# Fitting a minibinder to a bacterial TIR domain

How can one binder satisfy both exposed hydrophobic side chains and the charged groups beside them? That is the problem at this mostly helical site on a toll/interleukin-1 receptor (TIR) domain-containing protein from Candidatus Thiosymbion oneisti. All structures and outcomes here are computed, and none has been confirmed by experiment.

Target sequence: MNVFISYSPEDSEWANTLAERLRSAGFGVWDPETELYPGDNFALKIAEALENADAMVALVSPDAMASEWVRREIDFALGASQFSGRLIPVVVRPTEGFPWILRKLKPISPEGGPSAAADSVVQALQRAA

Starting 91-residue binder: SRRLLRRRARRFKRELERFRRAARASGDGDDDDAFLIFLALASARAALRILDAADDDDDDDDDDDARDTVQQAVRFIRRVLRRLRRRRRRR

Structure prediction before any mutation:
Amino acid sequence: MNVFISYSPEDSEWANTLAERLRSAGFGVWDPETELYPGDNFALKIAEALENADAMVALVSPDAMASEWVRREIDFALGASQFSGRLIPVVVRPTEGFPWILRKLKPISPEGGPSAAADSVVQALQRAA
Amino acid sequence: SRRLLRRRARRFKRELERFRRAARASGDGDDDDAFLIFLALASARAALRILDAADDDDDDDDDDDARDTVQQAVRFIRRVLRRLRRRRRRR
């Protein structure tokens, strides 16, 4: 199962913890900050990663909700049937204006920190597999 | 209204599909335009899914959120279409 992590750079600590835990659990993880290198066609690689992904973990924060790229990546997951039951919002900081459609997906709370959230994401994806 | 937004999203989706087909047929390899079309099509599909979900939900507060989310997607799609129309005229 290939997992796309959608996040703004301000949330990279959470993203790194989630990616490490997911990889340890046997998931393929695509992280834009680690998969893109100088000289790459970023647009093509991101599009291929999104099309090949089976699940998305979306880190929700004020920075993420203000990011055009993060919102467009989430739109892809909302509009593509392969992500049904496999779009997992993770609230990493309190966020006003958090879209209703994401709130319906039972977002993972920041309360236990990034390690607890990572465990919850692994369990949710293992149940969806 | 949701009905107006749905018609607009469908119209934008059809226009984006035409741009995608034209770009593939010409072999013109502007990867930035291809990526913007990819994201704009995804936003149109998401908007239609959100509007469908809102139709199944009787909560009026959810309707306001759904419309706002869809309007943000429509604004992005409109920006992409404006860019594509300008570039077509310069060819």

The binder meets the target mainly through helices 2 and 3. Each trial alters the template, the best design so far, and is judged against it.

## Trial 1: D57V

Binder loop residue D57 rests on target W100 and forms a salt bridge with K104. How does valine fare?

The variant is a far better predicted binder and becomes the template. V57 still touches W100, but the salt bridge goes, as does binder D62's hydrogen bond to W100. These contacts do not explain the gain, though a nonpolar neighbor may suit the tryptophan.

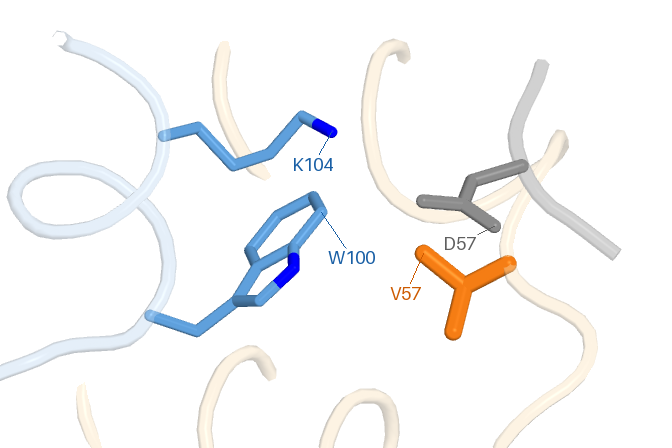
D57V beside target W100 and K104, with the old side chain gray, the new one orange and target residues blue. These views use one predicted model apiece and draw its polar contacts as dashes; some don't hold up in repeat predictions, and the text doesn't count them.

## Trial 2: F38Y

In binder helix 2, F38 nestles against target A47, L50, E51 and F76. What does adding a hydroxyl do?

It is predicted to destabilize the complex severely. No reliable binding arrangement emerges, perhaps because this largely nonpolar pocket cannot accommodate the hydroxyl.

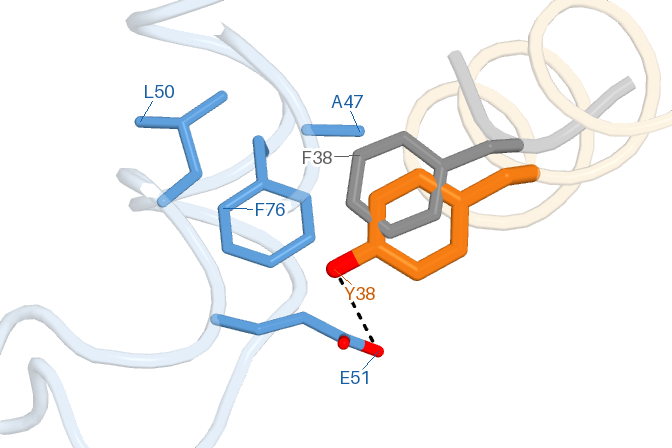
F38Y with target A47, L50, E51 and F76.

## Trial 3: A73S

Binder A73, in helix 3, only grazes target R72 and D75. What happens with serine?

The change is predicted to be advantageous and joins the template. S73 hydrogen-bonds to D75, probably gaining a polar partner at little cost in space.

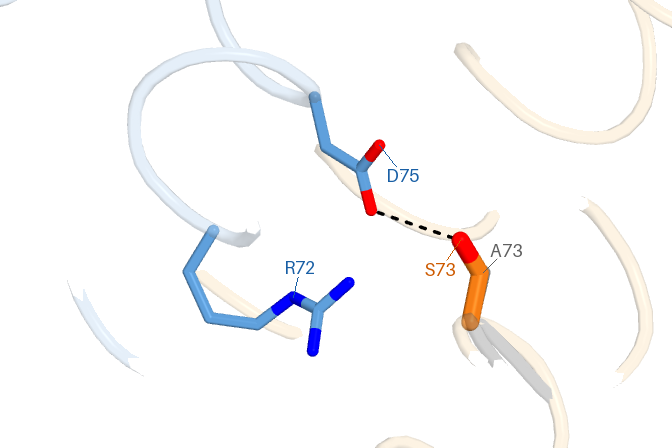
A73S with target R72 and D75.

## Trial 4: A53V

A53 in binder helix 2 lies against target W100. How does a branched side chain compare?

Valine gives a much poorer predicted binder. It reaches target I101 and K104 too, and binder D62 regains its hydrogen bond, but binder D65 loses touch with target P99. The bulk may shift the fit around W100.

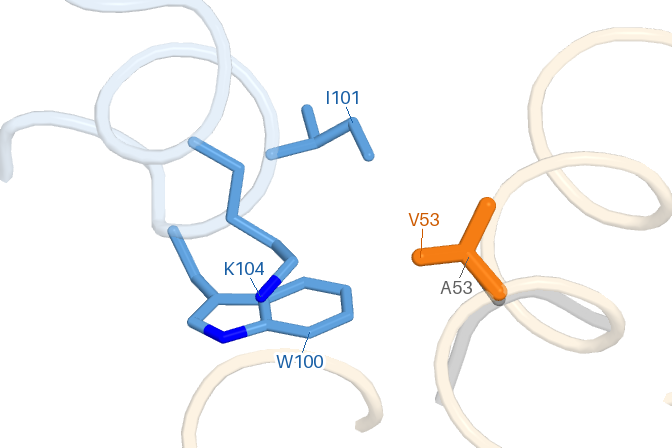
A53V with target W100, I101 and K104.

## Trial 5: A42M

Binder A42, in helix 2, contacts target F76. What follows from lengthening it to methionine?

The change is predicted to be very damaging. M42 adds target A80, and binder A46 reaches L78, but binder D31, F35 and F38 lose target N41, I46 and A47, respectively. Methionine plausibly pries that end of the helix away.

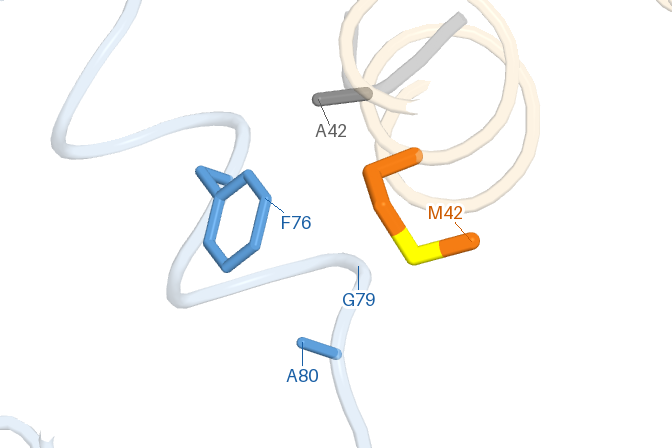
A42M with target F76, G79 and A80.

## Trial 6: R79N

R79 in binder helix 3 forms a salt bridge with target E68. What is the effect of neutral asparagine?

It is predicted to be tolerated, with no real gain, so the template stays. N79 finds no lasting partner, and binder R49 leaves target G79. The bridge apparently contributes little.

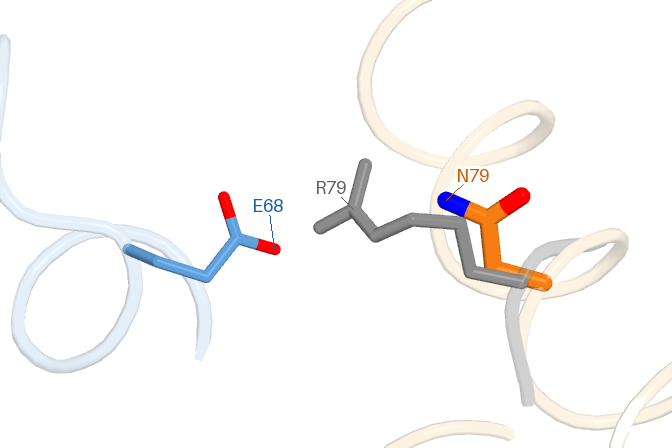
R79N with target E68.

## Trial 7: F76E

The binder's own F76, in helix 3, leans on target E68 and R72. How does glutamate do there?

The prediction is a strongly destabilized complex, with no dependable placement of the binder. Losing the ring's packing and putting a negative charge near E68 could both contribute.

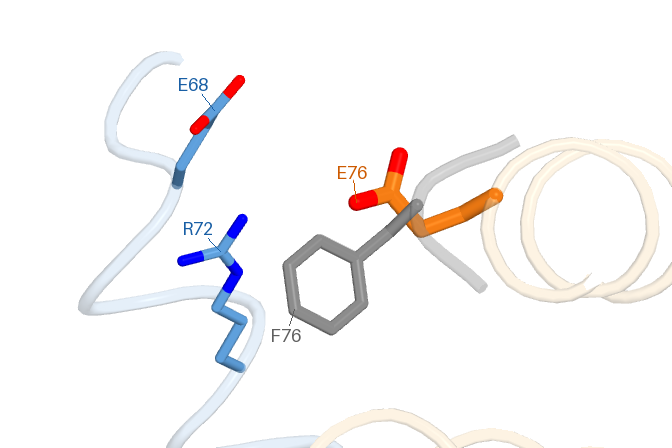
Binder F76E with target E68 and R72.

## Trial 8: S73A/F76L

In binder helix 3, S73 hydrogen-bonds to target D75, while F76 contacts E68 and R72. What do alanine and leucine do together?

They make a far poorer predicted binder. A73 has no steady contact and L76 merely brushes R72. Binder F35, L39 and S43 also lose contacts with target I46, W69 and R72, respectively. Undoing trial 3 presumably costs something, and leucine's own share is not isolated.

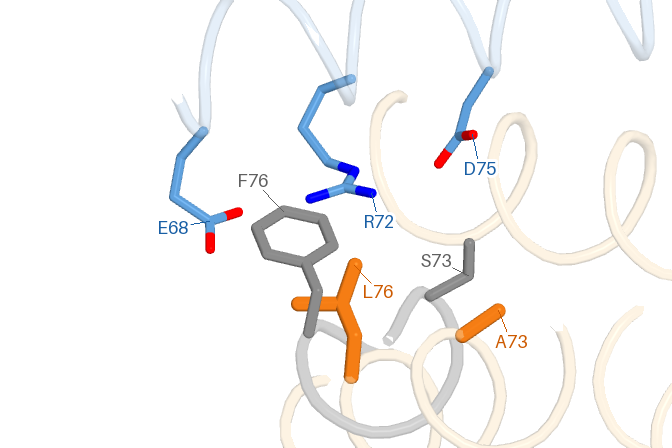
S73A/F76L with target E68, R72 and D75.

## Trial 9: A53F

Binder A53 still sits against target W100. How does an aromatic ring fare in this helix 2 position?

Phenylalanine is predicted to be highly damaging. It touches target W100, I101 and K104, and binder A46, R49 and I50 gain contacts, but binder D65 loses P99 and its hydrogen bond to the W100 backbone. As with valine, extra bulk seems to disturb helix 3's seating.

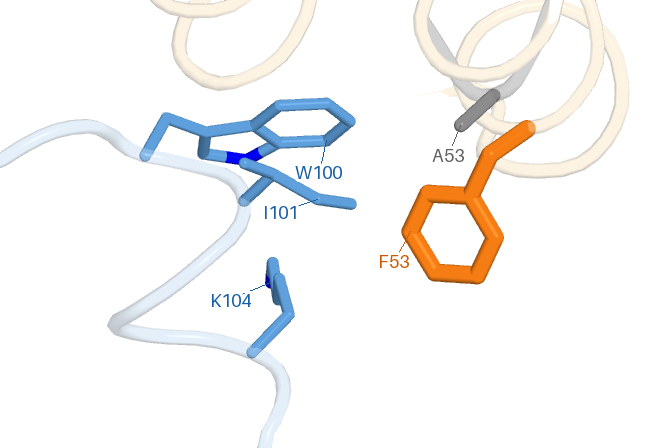
A53F with target W100, I101 and K104.

## Trial 10: D62E

D62 in binder helix 3 touches target W100. Does a longer acid matter?

Predicted binding is essentially unchanged, and the template keeps aspartate. E62 also touches W100, suggesting some latitude in length.

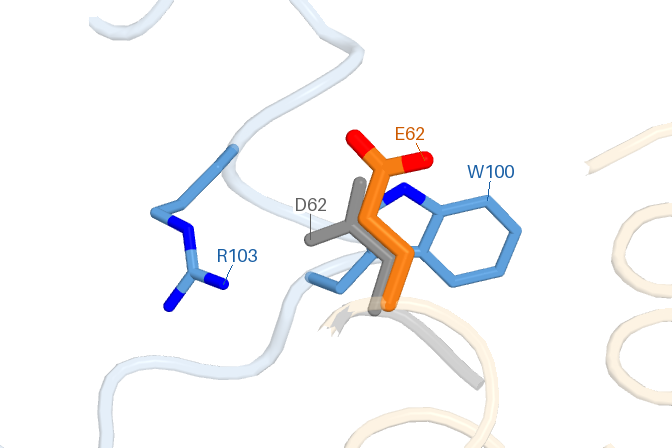
D62E with target W100 and R103.

## Trial 11: F35W

F35 in binder helix 2 fits against target A43, I46, A47 and W69. What does tryptophan's larger ring do?

It is predicted to destabilize the complex greatly. W35 keeps only A43 and W69, and binder L39 loses target R72. The ring is probably too large to settle in.

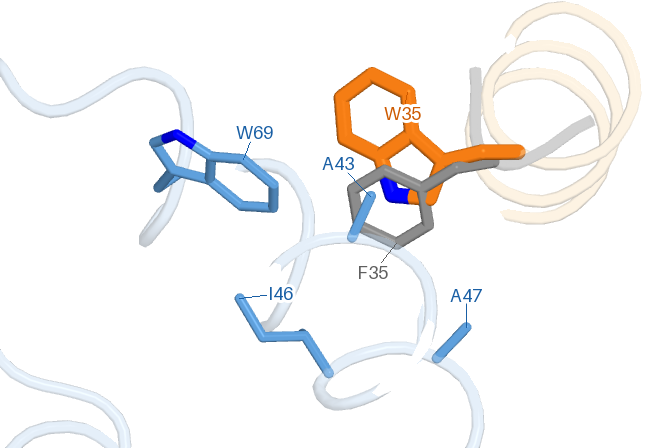
F35W with target A43, I46, A47 and W69.

## Trial 12: D31M/A66R

Binder D31 in helix 2 hydrogen-bonds to target N41, and binder A66 in helix 3 touches target W100. How do methionine and arginine fare?

The pair is predicted to be severely damaging, and no trustworthy complex emerges. A lost hydrogen bond or crowding at W100 could be responsible, but the two cannot be separated.

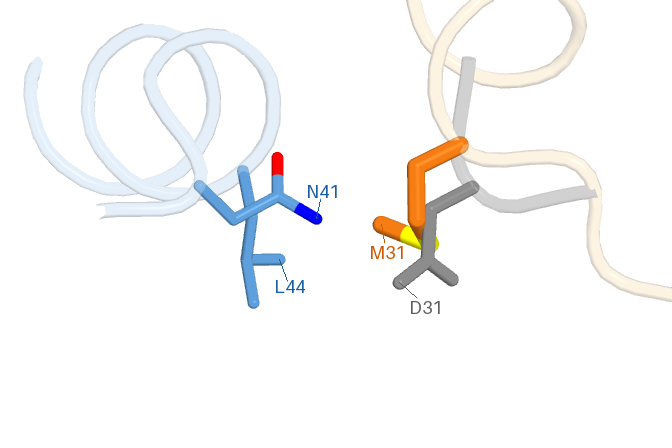
The D31M change from this pair, with target N41 and L44.

## Trial 13: D65A

Binder D65, in helix 3, contacts target P99 and W100, hydrogen-bonds to the W100 backbone and forms a salt bridge with R103. What happens with alanine?

The result is a much poorer predicted binder. A65 retains only the W100 packing, although binder I50 now reaches W100 too. On this template, the carboxylate appears to be an important anchor.

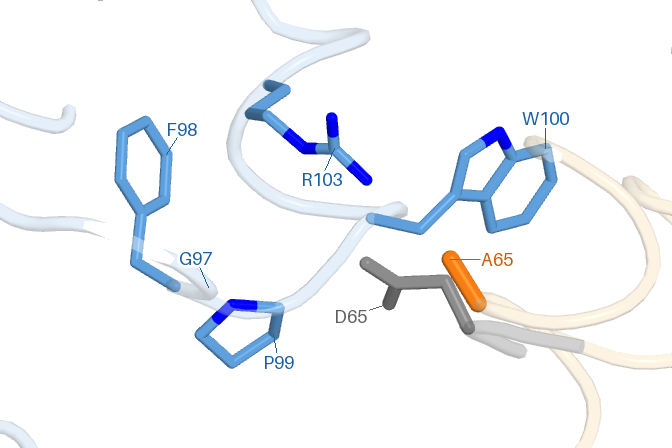
D65A with target G97, F98, P99, W100 and R103.

## Trial 14: T69D/Q72D

In binder helix 3, T69 skims target R71 and P99, and Q72 hydrogen-bonds to R71. What do two aspartates do?

Together they are predicted to stabilize the complex, and both enter the template. D69 contacts target P99 and W100 and hydrogen-bonds to the W100 and I101 backbone, while D72 forms salt bridges with target R71 and R72. Binder A46, I50 and D62 gain contacts, whereas R49, V57 and D65 each lose one. The acids likely complement backbone NH groups and arginines, though neither can be credited alone.

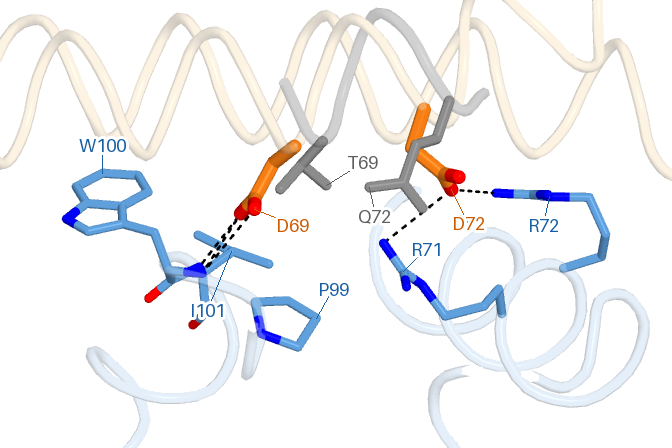
T69D/Q72D with target R71, R72, P99, W100 and I101.

## Trial 15: A66V

Binder A66, in helix 3, rests on target W100. How does valine compare?

It is predicted to be tolerated without improvement and is not kept. V66 maintains the contact, and binder D62 gains a salt bridge with target K104. There seems to be room for modest bulk.

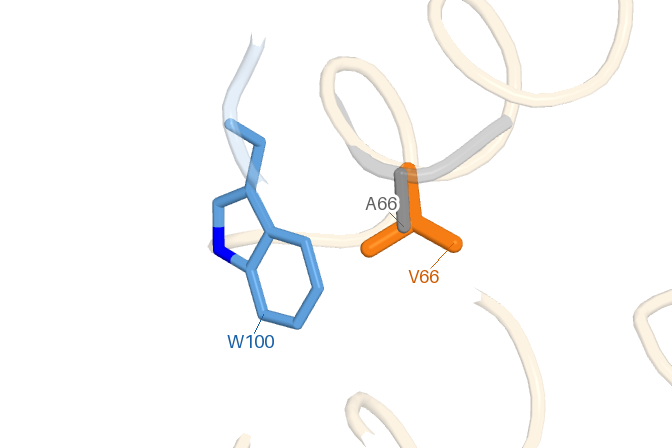
A66V with target W100.

## Trial 16: D65A

Binder D65 now touches target W100 and forms a salt bridge with R103. What does alanine do on this template?

This time the change is predicted to be about neutral, and the template stands. A65 keeps the W100 contact and loses the bridge. Binder D69 may have taken over the backbone anchoring, making D65 dispensable.

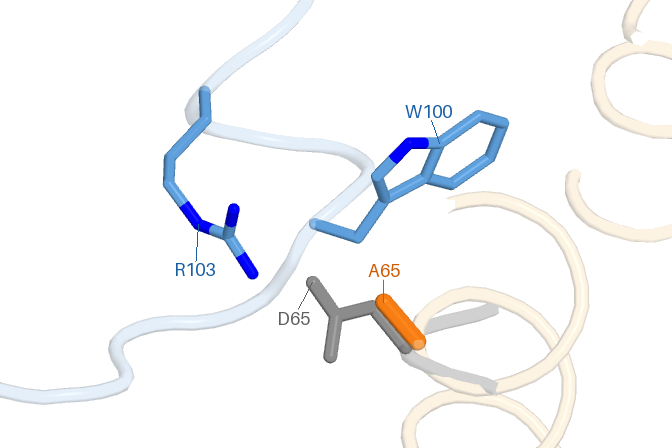
D65A with target W100 and R103.

## What the target wants

The best design carries D57V/T69D/Q72D/A73S and is a far better predicted binder than the start, with a confidently modelled interface.

Final sequence: SRRLLRRRARRFKRELERFRRAARASGDGDDDDAFLIFLALASARAALRILDAADDVDDDDDDDDARDDVQDSVRFIRRVLRRLRRRRRRR

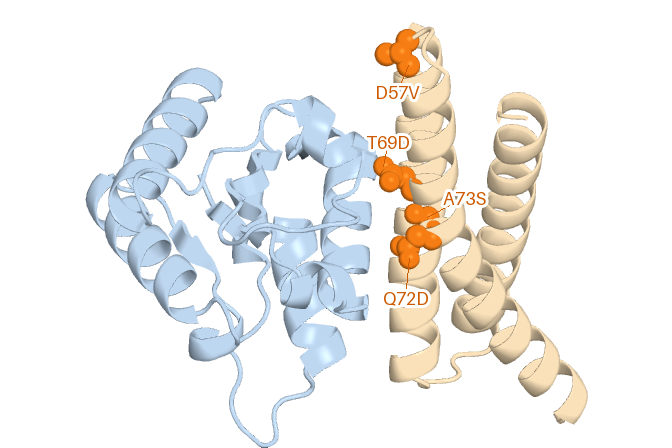
The final complex, with the target pale blue, the binder pale orange and changed side chains as orange spheres.

On binder helix 2, the predictions favor phenylalanines at 35 and 38 against the hydrophobic patch around target A47, and alanines at 42 and 53 facing target F76 and W100. Loop position 57 favors valine over aspartate, although its W100 contact is absent from the final model.

On helix 3, they favor an acid that accepts hydrogen bonds from the target's W100 backbone, with the D69/D72 pair also engaging target R71 and R72. Serine suits position 73, beside target D75, and phenylalanine is best retained at 76. Binder positions 62, 66 and 79 allow some variation, as does 65 once the aspartate pair is present.

The predictions argue against enlarging binder residues 35, 38, 42 or 53, even when that adds contacts, and against an acid at binder position 76.